An arginine on one of the target's helices is the most distinctive residue of this site, with a long stem that can pack against a binder and a charged tip that can pair with an acid. The target is a cupin from Pseudomonadota, and the design is a helical minibinder of 72 residues. All structures and outcomes here are computed, and none has been checked by experiment.

Target sequence: MSSYPNNNIKEQTPAILSVEEGEQLTRRWGYPLTIKVDPVTTGAKRFSVGTEDIPPGKVIPRHRHTHSEELIIVQSGSVIADIGNERRALSAGGMAYAPENTWMGFENRGNTTATIIWIFTTPGFEEYVRATSVPSGDPVIPLSASELAEIRKKYKSYIELEGGNFDSYPTDVKNKK

Starting binder: DEEIEEMLEEMDNLILAYKEDGYVQFLYEAKKLLPKIDKKIKETDSEDLRIKWEYLKEQATEFLNKYKASLN

This is the structural model for those sequences.
Amino acid sequence: MSSYPNNNIKEQTPAILSVEEGEQLTRRWGYPLTIKVDPVTTGAKRFSVGTEDIPPGKVIPRHRHTHSEELIIVQSGSVIADIGNERRALSAGGMAYAPENTWMGFENRGNTTATIIWIFTTPGFEEYVRATSVPSGDPVIPLSASELAEIRKKYKSYIELEGGNFDSYPTDVKNKK
Amino acid sequence: DEEIEEMLEEMDNLILAYKEDGYVQFLYEAKKLLPKIDKKIKETDSEDLRIKWEYLKEQATEFLNKYKASLN
């Protein structure tokens, strides 16, 4: 873990965690997320684990991870997983695997909250989560679009979101063949 | 030139912020860019630059239409 972006790494410590235990955060849209196992909470060196709620009608937007594989397990509820060239419904116990640089997204079209477990084979993405969330119970204070963009740039090696004009930006069309 | 690239980046940042955060202010900020884009389309002498400004207007319009219910 020679380049982990946080200096508060703990010694490796065995942990037995209930559903509620871990570093409890609120995503900026107001939905709960928990970091369960990572270098900061438990001293884990080779993976990180968290859980995240996706309320009815909400999505995890299309994104990819450049320096880690990701495994996602549906803990409860159901989602539509859109990974690589596949799009499929997953219910509790279902699993999705994303190699490095694989575009993915998840949608909850159901009427109950879905909860997923995410596992990264290389820790680091959880620091982006910390930077874009608040501790559970704290008020969610909006960040500007430019502040969010700066955070995305800082953590670019862990996550990239699919933008509106990514690769679709027109160039000089008169000079194209 | 650099102004179109900065505005494209600003619009893309608003789109990404709304997708990630869902805060309605990002939709209003994007809507406020429309008059500036319209002015540039009207004033620009270069066809190549006008195409880029029109693309930006298309992107902003698509984004705002997709989430129109949230603006009301």
């Amino acid at each position: 873990m020679s380049s982990y972006p946080n200096n508060n790494i703990k010694e490796q410590t065995p942990a037995i965690l209930s559903v509620e235990e871990g570093e409890q955060l609120t995503r900026r849209w107001g939905y709960p997320l928990t970091i369960k196992v990572d270098p900061v909470t438990t001293g884990a060196k080779r993976f990180s684990v968290g859980t995240e709620d996706i309320p009815p009608g909400k999505v995890i937007p299309r994104h990819r991870h450049t320096h880690s594989e990701e495994l996602i397990i549906v803990q409860s509820g159901s989602v539509i997983a859109d990974i690589g060239n596949e799009r499929r419904a997953l219910s509790a116990g279902g699993m999705a695997y994303a190699p490095e640089n694989t575009w993915m997204g998840f949608e909850n079209r159901g009427n109950t909250t879905a909860t997923i477990i995410w596992i990264f084979t290389t820790p680091g993405f959880e620091e982006y989560v910390r930077a874009t969330s608040v501790p559970s119970g704290d008020p969610v204070i909006p960040l500007s679009a430019s502040e969010l963009a700066e955070i995305r740039k800082k953590y670019k090696s862990y996550i990239e979101l699919e933008g509106g004009n990514f690769d679709s930006y027109p160039t000089d069309v008169k000079n194209k063949k | 030139d650099e102004e179109i690239e900065e505005m494209l980046e600003e619009m893309d940042n608003l789109i990404l912020a709304y997708k990630e955060d869902g805060y309605v202010q990002f939709l209003y900020e994007a809507k406020k860019l429309l008059p500036k884009i319209d002015k540039k389309i009207k004033e620009t002498d270069s066809e190549d630059l006008r195409i880029k400004w029109e693309y930006l207007k298309e992107q902003a319009t698509e984004f705002l239409n997709k989430y129109k219910a949230s603006l009301n």

The arginine is the target's R152. Binder L16 packs against it and against target L161, while binder E20 forms salt bridges with target R27 and R152 and a hydrogen bond with Y128. Nearby, binder N13 rests on target A149, and binder L14, A17 and F26 gather around target A145. Binder D21 pairs with target R28, and binder Y23 lies on target P142. At the other end of the site, binder E5, L8, K52 and Y55 meet target Y169.

Each variant is made from the best design so far, called the template, and compared with it. Replacements are always in the binder.

D12L+A17M scores far below the starting template. The model finds no reliable placement for this variant. In the template, D12 only grazes target G163, G164 and N165, whereas A17 sits directly against target A145. Two alanines facing each other let helices approach closely, so a methionine may simply not fit, although the simultaneous change at position 12 leaves that unproven.

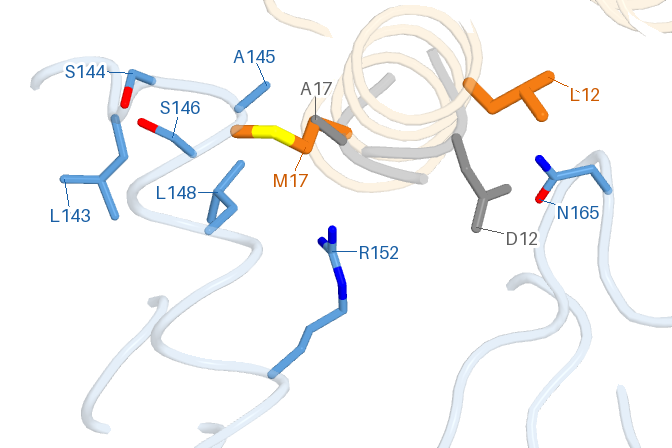
D12L+A17M laid onto the template's pose near target A145, L148 and N165, with old side chains gray, new ones orange and target residues blue. Each close-up shows one of several predicted models, with close polar atoms joined by dashes; some don't hold up in repeat predictions, and the text doesn't count them.

E9Q+D21F+Y23M+Y55E comes out about level with the template, which stays. On the first helix, Q9 gives up the salt bridge to target K153, and F21 exchanges the one to R28 for packing on target R27, W29, T132 and L148. In the following loop, M23 lies on target W29 where the tyrosine lay on P142. E55 loses the tyrosine's contacts with target S168, Y169 and P170, and as the binder shifts, its L8 also leaves Y169. New nonpolar packing at one end plausibly offsets the losses at the other.

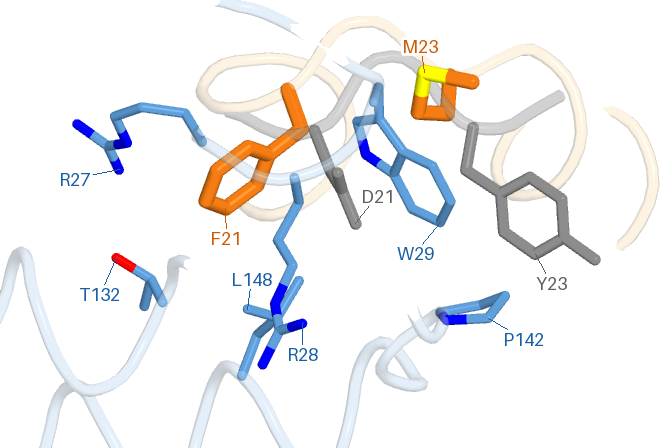
D21F and Y23M with target R27, R28, W29, T132, P142 and L148.

A17L+Y23F is much less likely to bind, by the model. No dependable complex emerges. F23 removes only a hydroxyl from the ring that lay on target P142, while L17 puts a branched side chain where a methyl group met target A145. Crowding at position 17 is the likelier explanation, since both variants that enlarge it lose their placement.

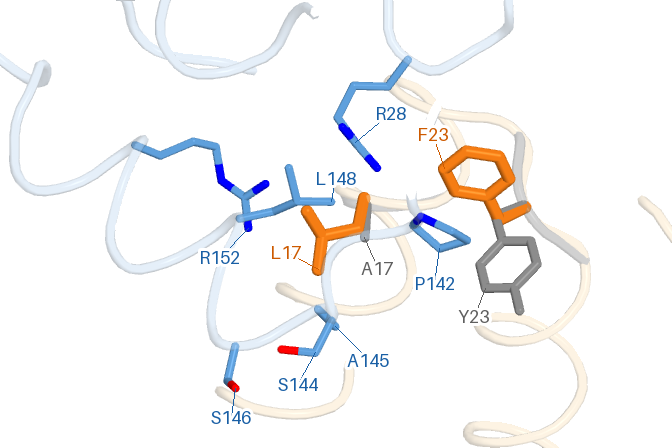
A17L+Y23F laid onto the template's pose near target P142, A145 and L148.

I4L+D12E leaves the prediction essentially unchanged. Near the start of the first helix, I4 only brushes target Y169, and L4 has no lasting contact. E12, one methylene longer than aspartate, now packs on target F166. That ring is thus within reach of position 12, but the contact brings no evident gain here, and neither replacement is kept.

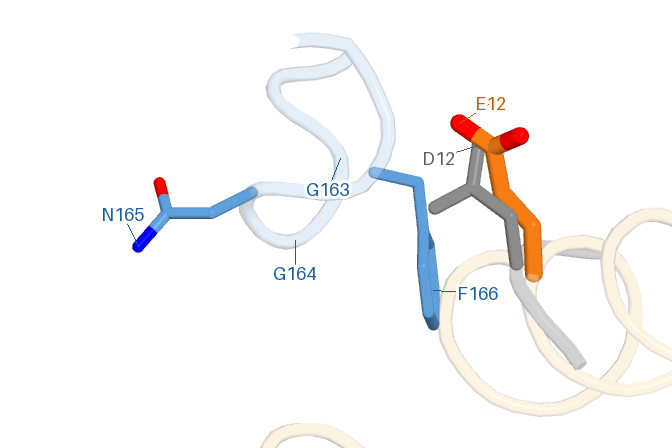
D12E beside target G163, G164, N165 and F166.

E5D+D12K+Y55F+Q59E scores above the template. The shorter D5 loses the hydrogen bond to target Y169 and only skims V173. K12 lays its stem on target F166 and forms a salt bridge with D167, which an acid at this position could not do. On the third helix, F55 keeps contact with target Y169 and packs on N165 and F166 in place of S168 and P170. Position 59, previously without a steady partner, now hydrogen-bonds to target N165 and packs on N165 and F166.

Two binder helices now close around the F166 ring, with polar contacts at its rim. This probably explains the gain, though no single replacement can be credited. All four carry forward in the new template.

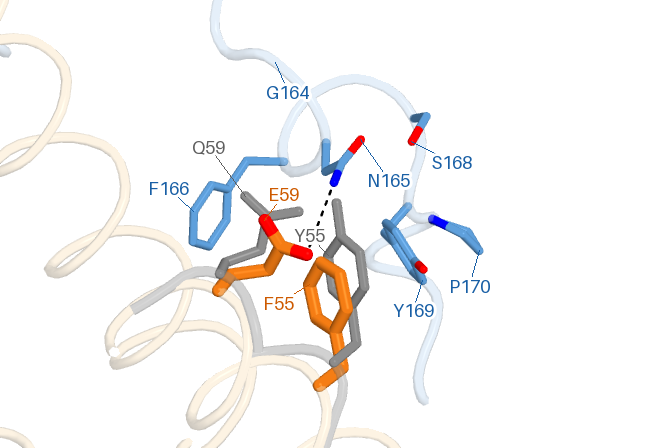
Y55F and Q59E with target N165, F166, S168, Y169 and P170.

D1V+K12T+L16Q+L49E falls far behind the new template in the prediction. The model cannot settle on a bound arrangement. Binder D1 and L49 have no steady target partners, so suspicion falls on the other two positions. Threonine is too short and lacks the charge to repeat what K12 does at target F166 and D167, and glutamine puts a polar amide where L16 packed on target R152 and L161. Adding a charge at position 49 could also disturb the binder's own fold.

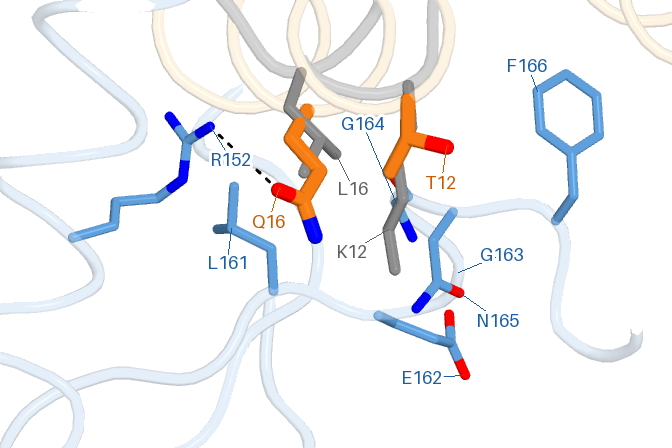
K12T and L16Q near target R152, L161, N165 and F166.

K12W+E20F+D45E+L56A also scores far below the template. It has no credible docked structure. W12 cannot pair with target D167, and A56 shortens a leucine that touches target F166 in this template. F20 removes the carboxylate that engaged target R27, R152 and Y128, offering a bare ring to a polar, positive pocket. D45 lies in a loop without steady target contact. The loss of E20 is a strong suspect, but the effects cannot be separated.

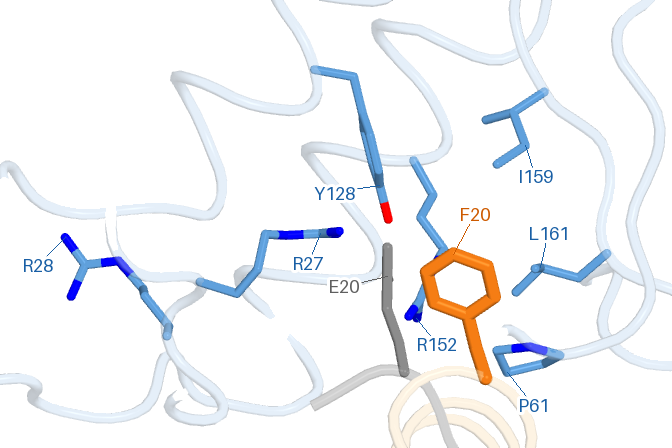
E20F among target R27, Y128, R152 and L161.

With N13D+Q25V, the binder is far less likely to bind, by the model. D13 still packs on target A149 as the asparagine did, and V25, on the second helix, loses only a glancing touch with target P142. These contacts do not explain so large a drop. One possibility is the cost of placing a charge against a small nonpolar residue, where it would be partly shielded from water.

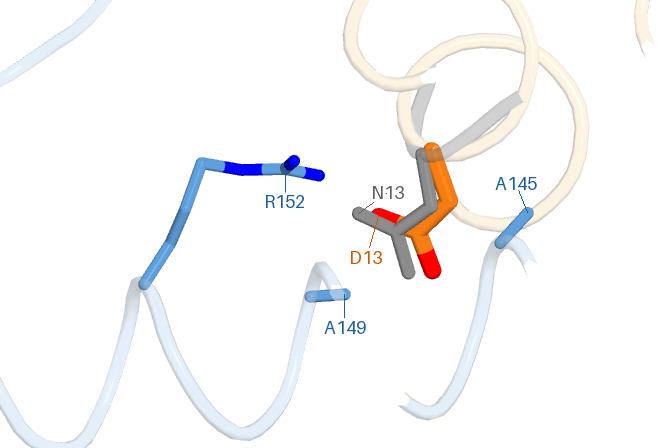
N13D beside target A145, A149 and R152.

L16K+D21Y comes out far behind in the prediction. The binder has no convincing position on the target. K16 brings a positive charge to the place where leucine packed on target L161 and the positive R152, and Y21 removes a salt bridge, made with target R27 in this template. An aromatic residue at position 21 was tolerated earlier, in different company, so the lysine seems the likelier cause. Like the variant with L16Q, this suggests that position 16 should stay nonpolar.

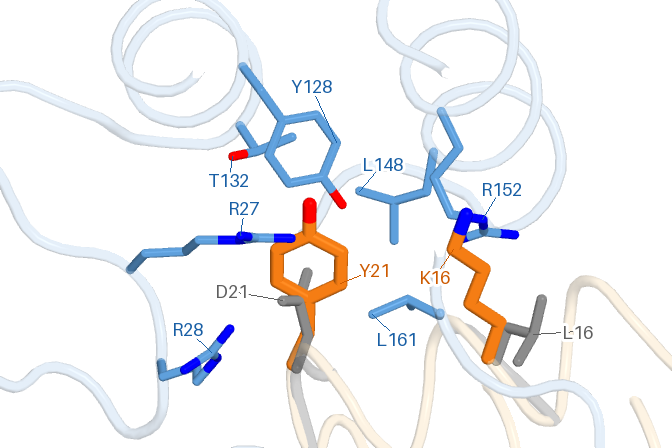
L16K+D21Y laid onto the template's pose near target R27, R28, R152 and L161.

I4V+E62K comes out ahead in the prediction. Position 4 has no steady target contact before or after, and K62, on the third helix, only just reaches target N165, where the glutamate had no regular partner. So little contact does not account for the gain. The charge reversal may suit the neighbourhood of binder E59 and target D167, but that is conjecture. Both replacements enter the template.

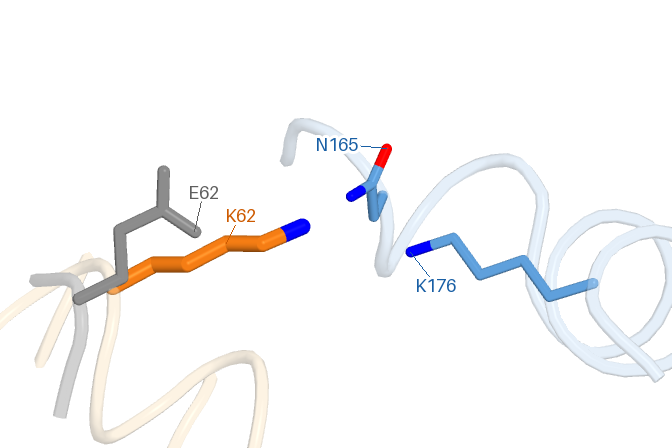
E62K with target N165 and K176.

I15F+S70A scores below this template. F15, on the first helix, packs on target F166 as the isoleucine did, and position 70 stays clear of the target. Binder D5 gains a hydrogen bond to target Y169, and binder K19 gains one to the backbone of E162. However, binder F55 gains target P170 while losing F166. The larger ring at position 15 may compete with F55 for the same surface, and added contacts need not improve a design.

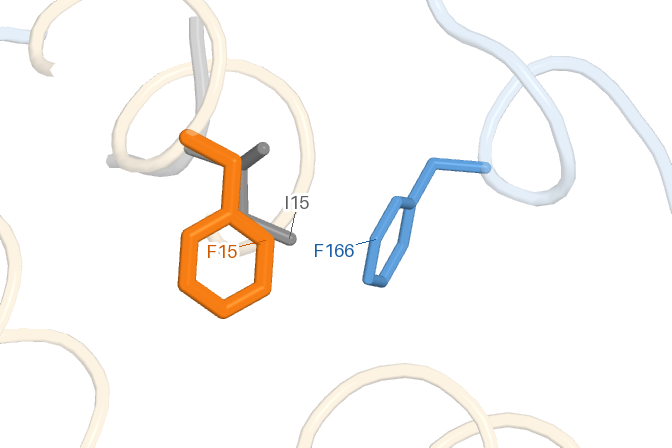
I15F against target F166.

M11A+N13D is much less likely to bind than the template, by the model. A11 still touches target F166, though with far less side chain than methionine, and D13 still touches A149. The partners are unchanged, so they say little about the cause. N13D has now accompanied a large drop with two different companions, which points toward a neutral amide at position 13 without clearing M11A.

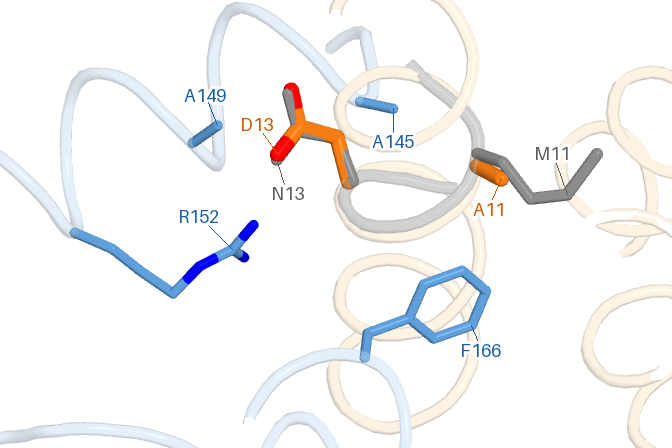
M11A+N13D near target A145, A149, R152 and F166.

L14M+I51V falls behind in the prediction. L14 packs on target A145, whereas the more flexible M14 barely reaches it. On the third helix, V51 exchanges a faint touch with target V173 for an equally faint one with Y169. Looser packing around A145 is the more plausible source of the decline.

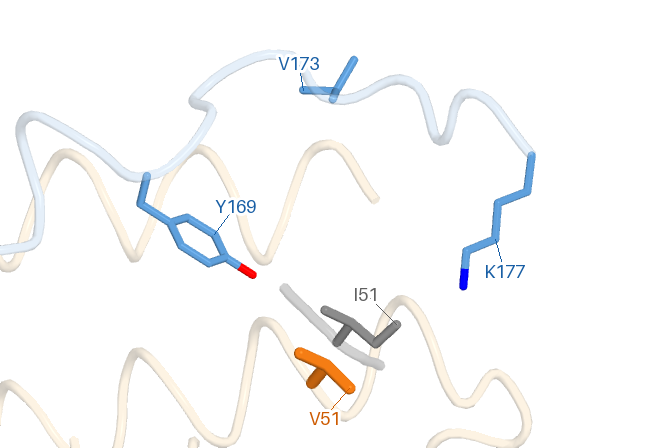
I51V near target Y169, V173 and K177.

M11K+A17D scores far below the template. The model offers no trustworthy complex. Both replacements put charges into nonpolar contacts, K11 at target F166 and D17 at target A145, and either could be costly. Methionine, leucine and aspartate at position 17 have each come with a loss of placement. None was tried alone, but all fit the idea of a tight space suited to alanine.

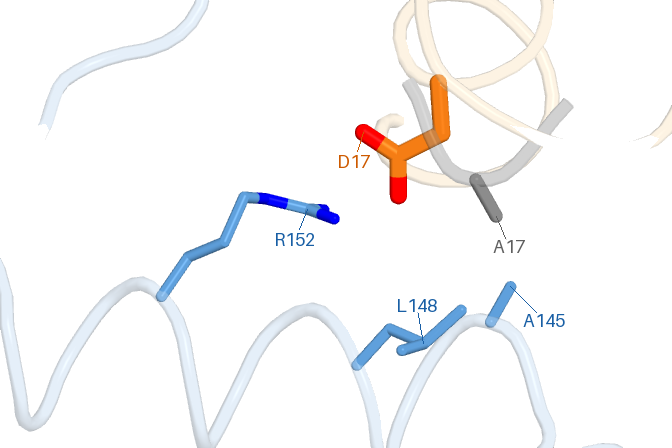
A17D laid onto the template's pose near target A145, L148 and R152.

I15F+I51A scores about the same as the template and is not adopted. F15 packs on target G163 as well as F166, and A51 gives up the marginal contact with target V173. Once again, binder K19 gains a hydrogen bond to the backbone of target E162, and binder F55 leaves F166. In both variants carrying it, I15F appears to rearrange the contacts around this ring without a net benefit.

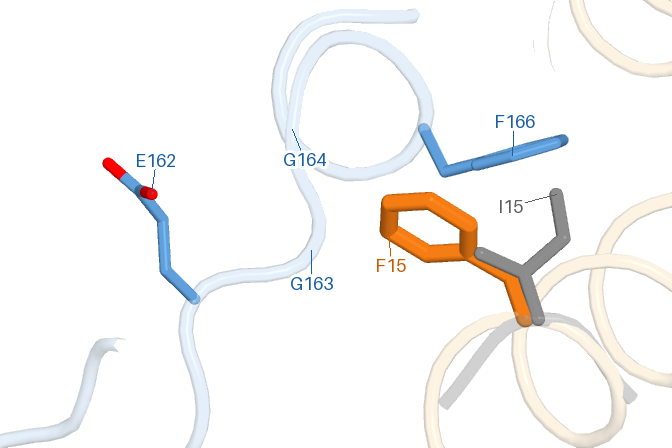
I15F with target E162, G163, G164 and F166.

K52V+K62T is less likely to bind, by the model. V52 keeps the lysine's contact with target Y169 and adds V173, while T62 loses the light touch with target N165. Elsewhere, binder D48 gains a salt bridge to target K176, and binder L56 packs on F166. The contacts therefore give no clear reason for the decline. Losing K62 may matter, since it arrived with a gain, but two β-branched residues could also weaken the third helix.

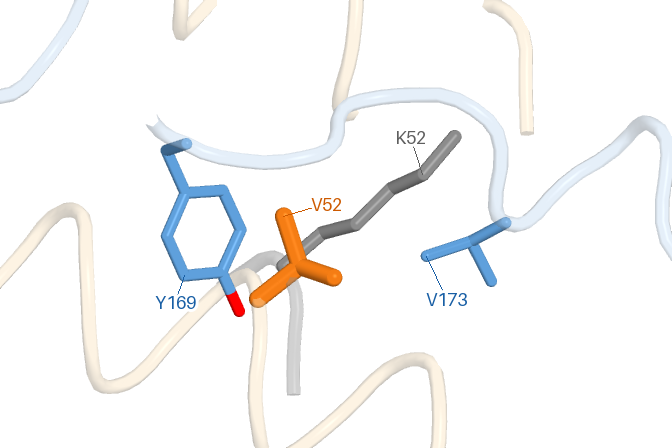
K52V beside target Y169 and V173.

I15T+E20R+D21E+E54N comes out far behind in the prediction. No well-defined complex is found. T15 offers target F166 a smaller, more polar side chain, E21 lengthens the acid that paired with target R28, and position 54 has no steady target contact in the template. R20 replaces the partner of target Y128 and R152 with a positive group, turning attraction to R152 into likely repulsion. That is the most obvious suspect, and it agrees with the variant carrying E20F.

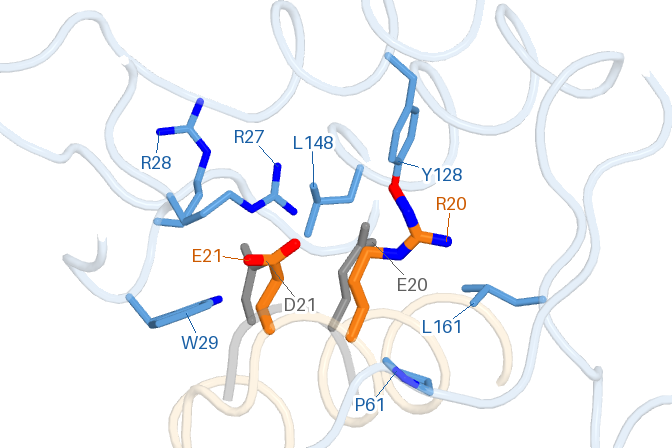
E20R and D21E near target R27, R28, Y128 and L161.

The best design overall carries I4V+E5D+D12K+Y55F+Q59E+E62K. It scores far above the starting binder, and its interface is predicted with confidence.

Final binder: DEEVDEMLEEMKNLILAYKEDGYVQFLYEAKKLLPKIDKKIKETDSEDLRIKWEFLKEEATKFLNKYKASLN

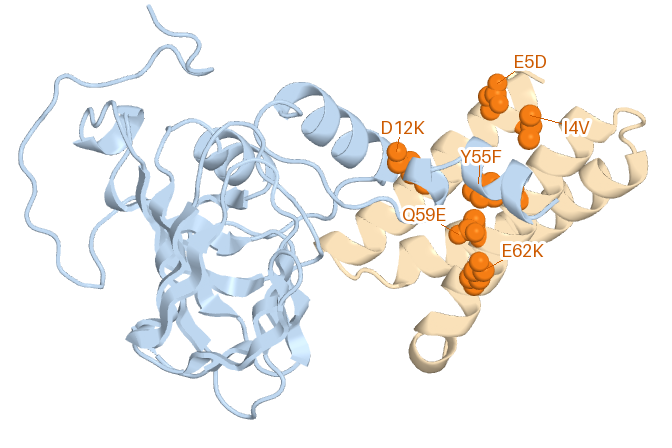
The whole final complex, with the target pale blue, the binder pale orange and the side chains that differ from the start as orange spheres.

For this target, the predictions favor a binder that holds both ends of the site, with the caution that every replacement was tested in combination. Around target R152, they favor an acid at binder position 20 to engage R152 and Y128, and a leucine at 16 to pack on R152 and L161. Against target A145 and A149, they favor alanine at 17, leucine at 14 and neutral asparagine at 13, with F26 packing alongside. Binder D21 and Y23 contribute contacts but appear more open to change.

Around target F166, the predictions favor nonpolar packing from binder M11, I15 and F55, a lysine at 12 that also reaches target D167, and a glutamate at 59 that hydrogen-bonds to N165. Binder L8, K52 and F55 cover target Y169, and lysine at 62 belongs to the preferred combination for reasons that remain unclear. The changes to avoid, by the model, are bulk or charge at 17, a polar residue at 16, an acid at 13 and loss of the acid at 20.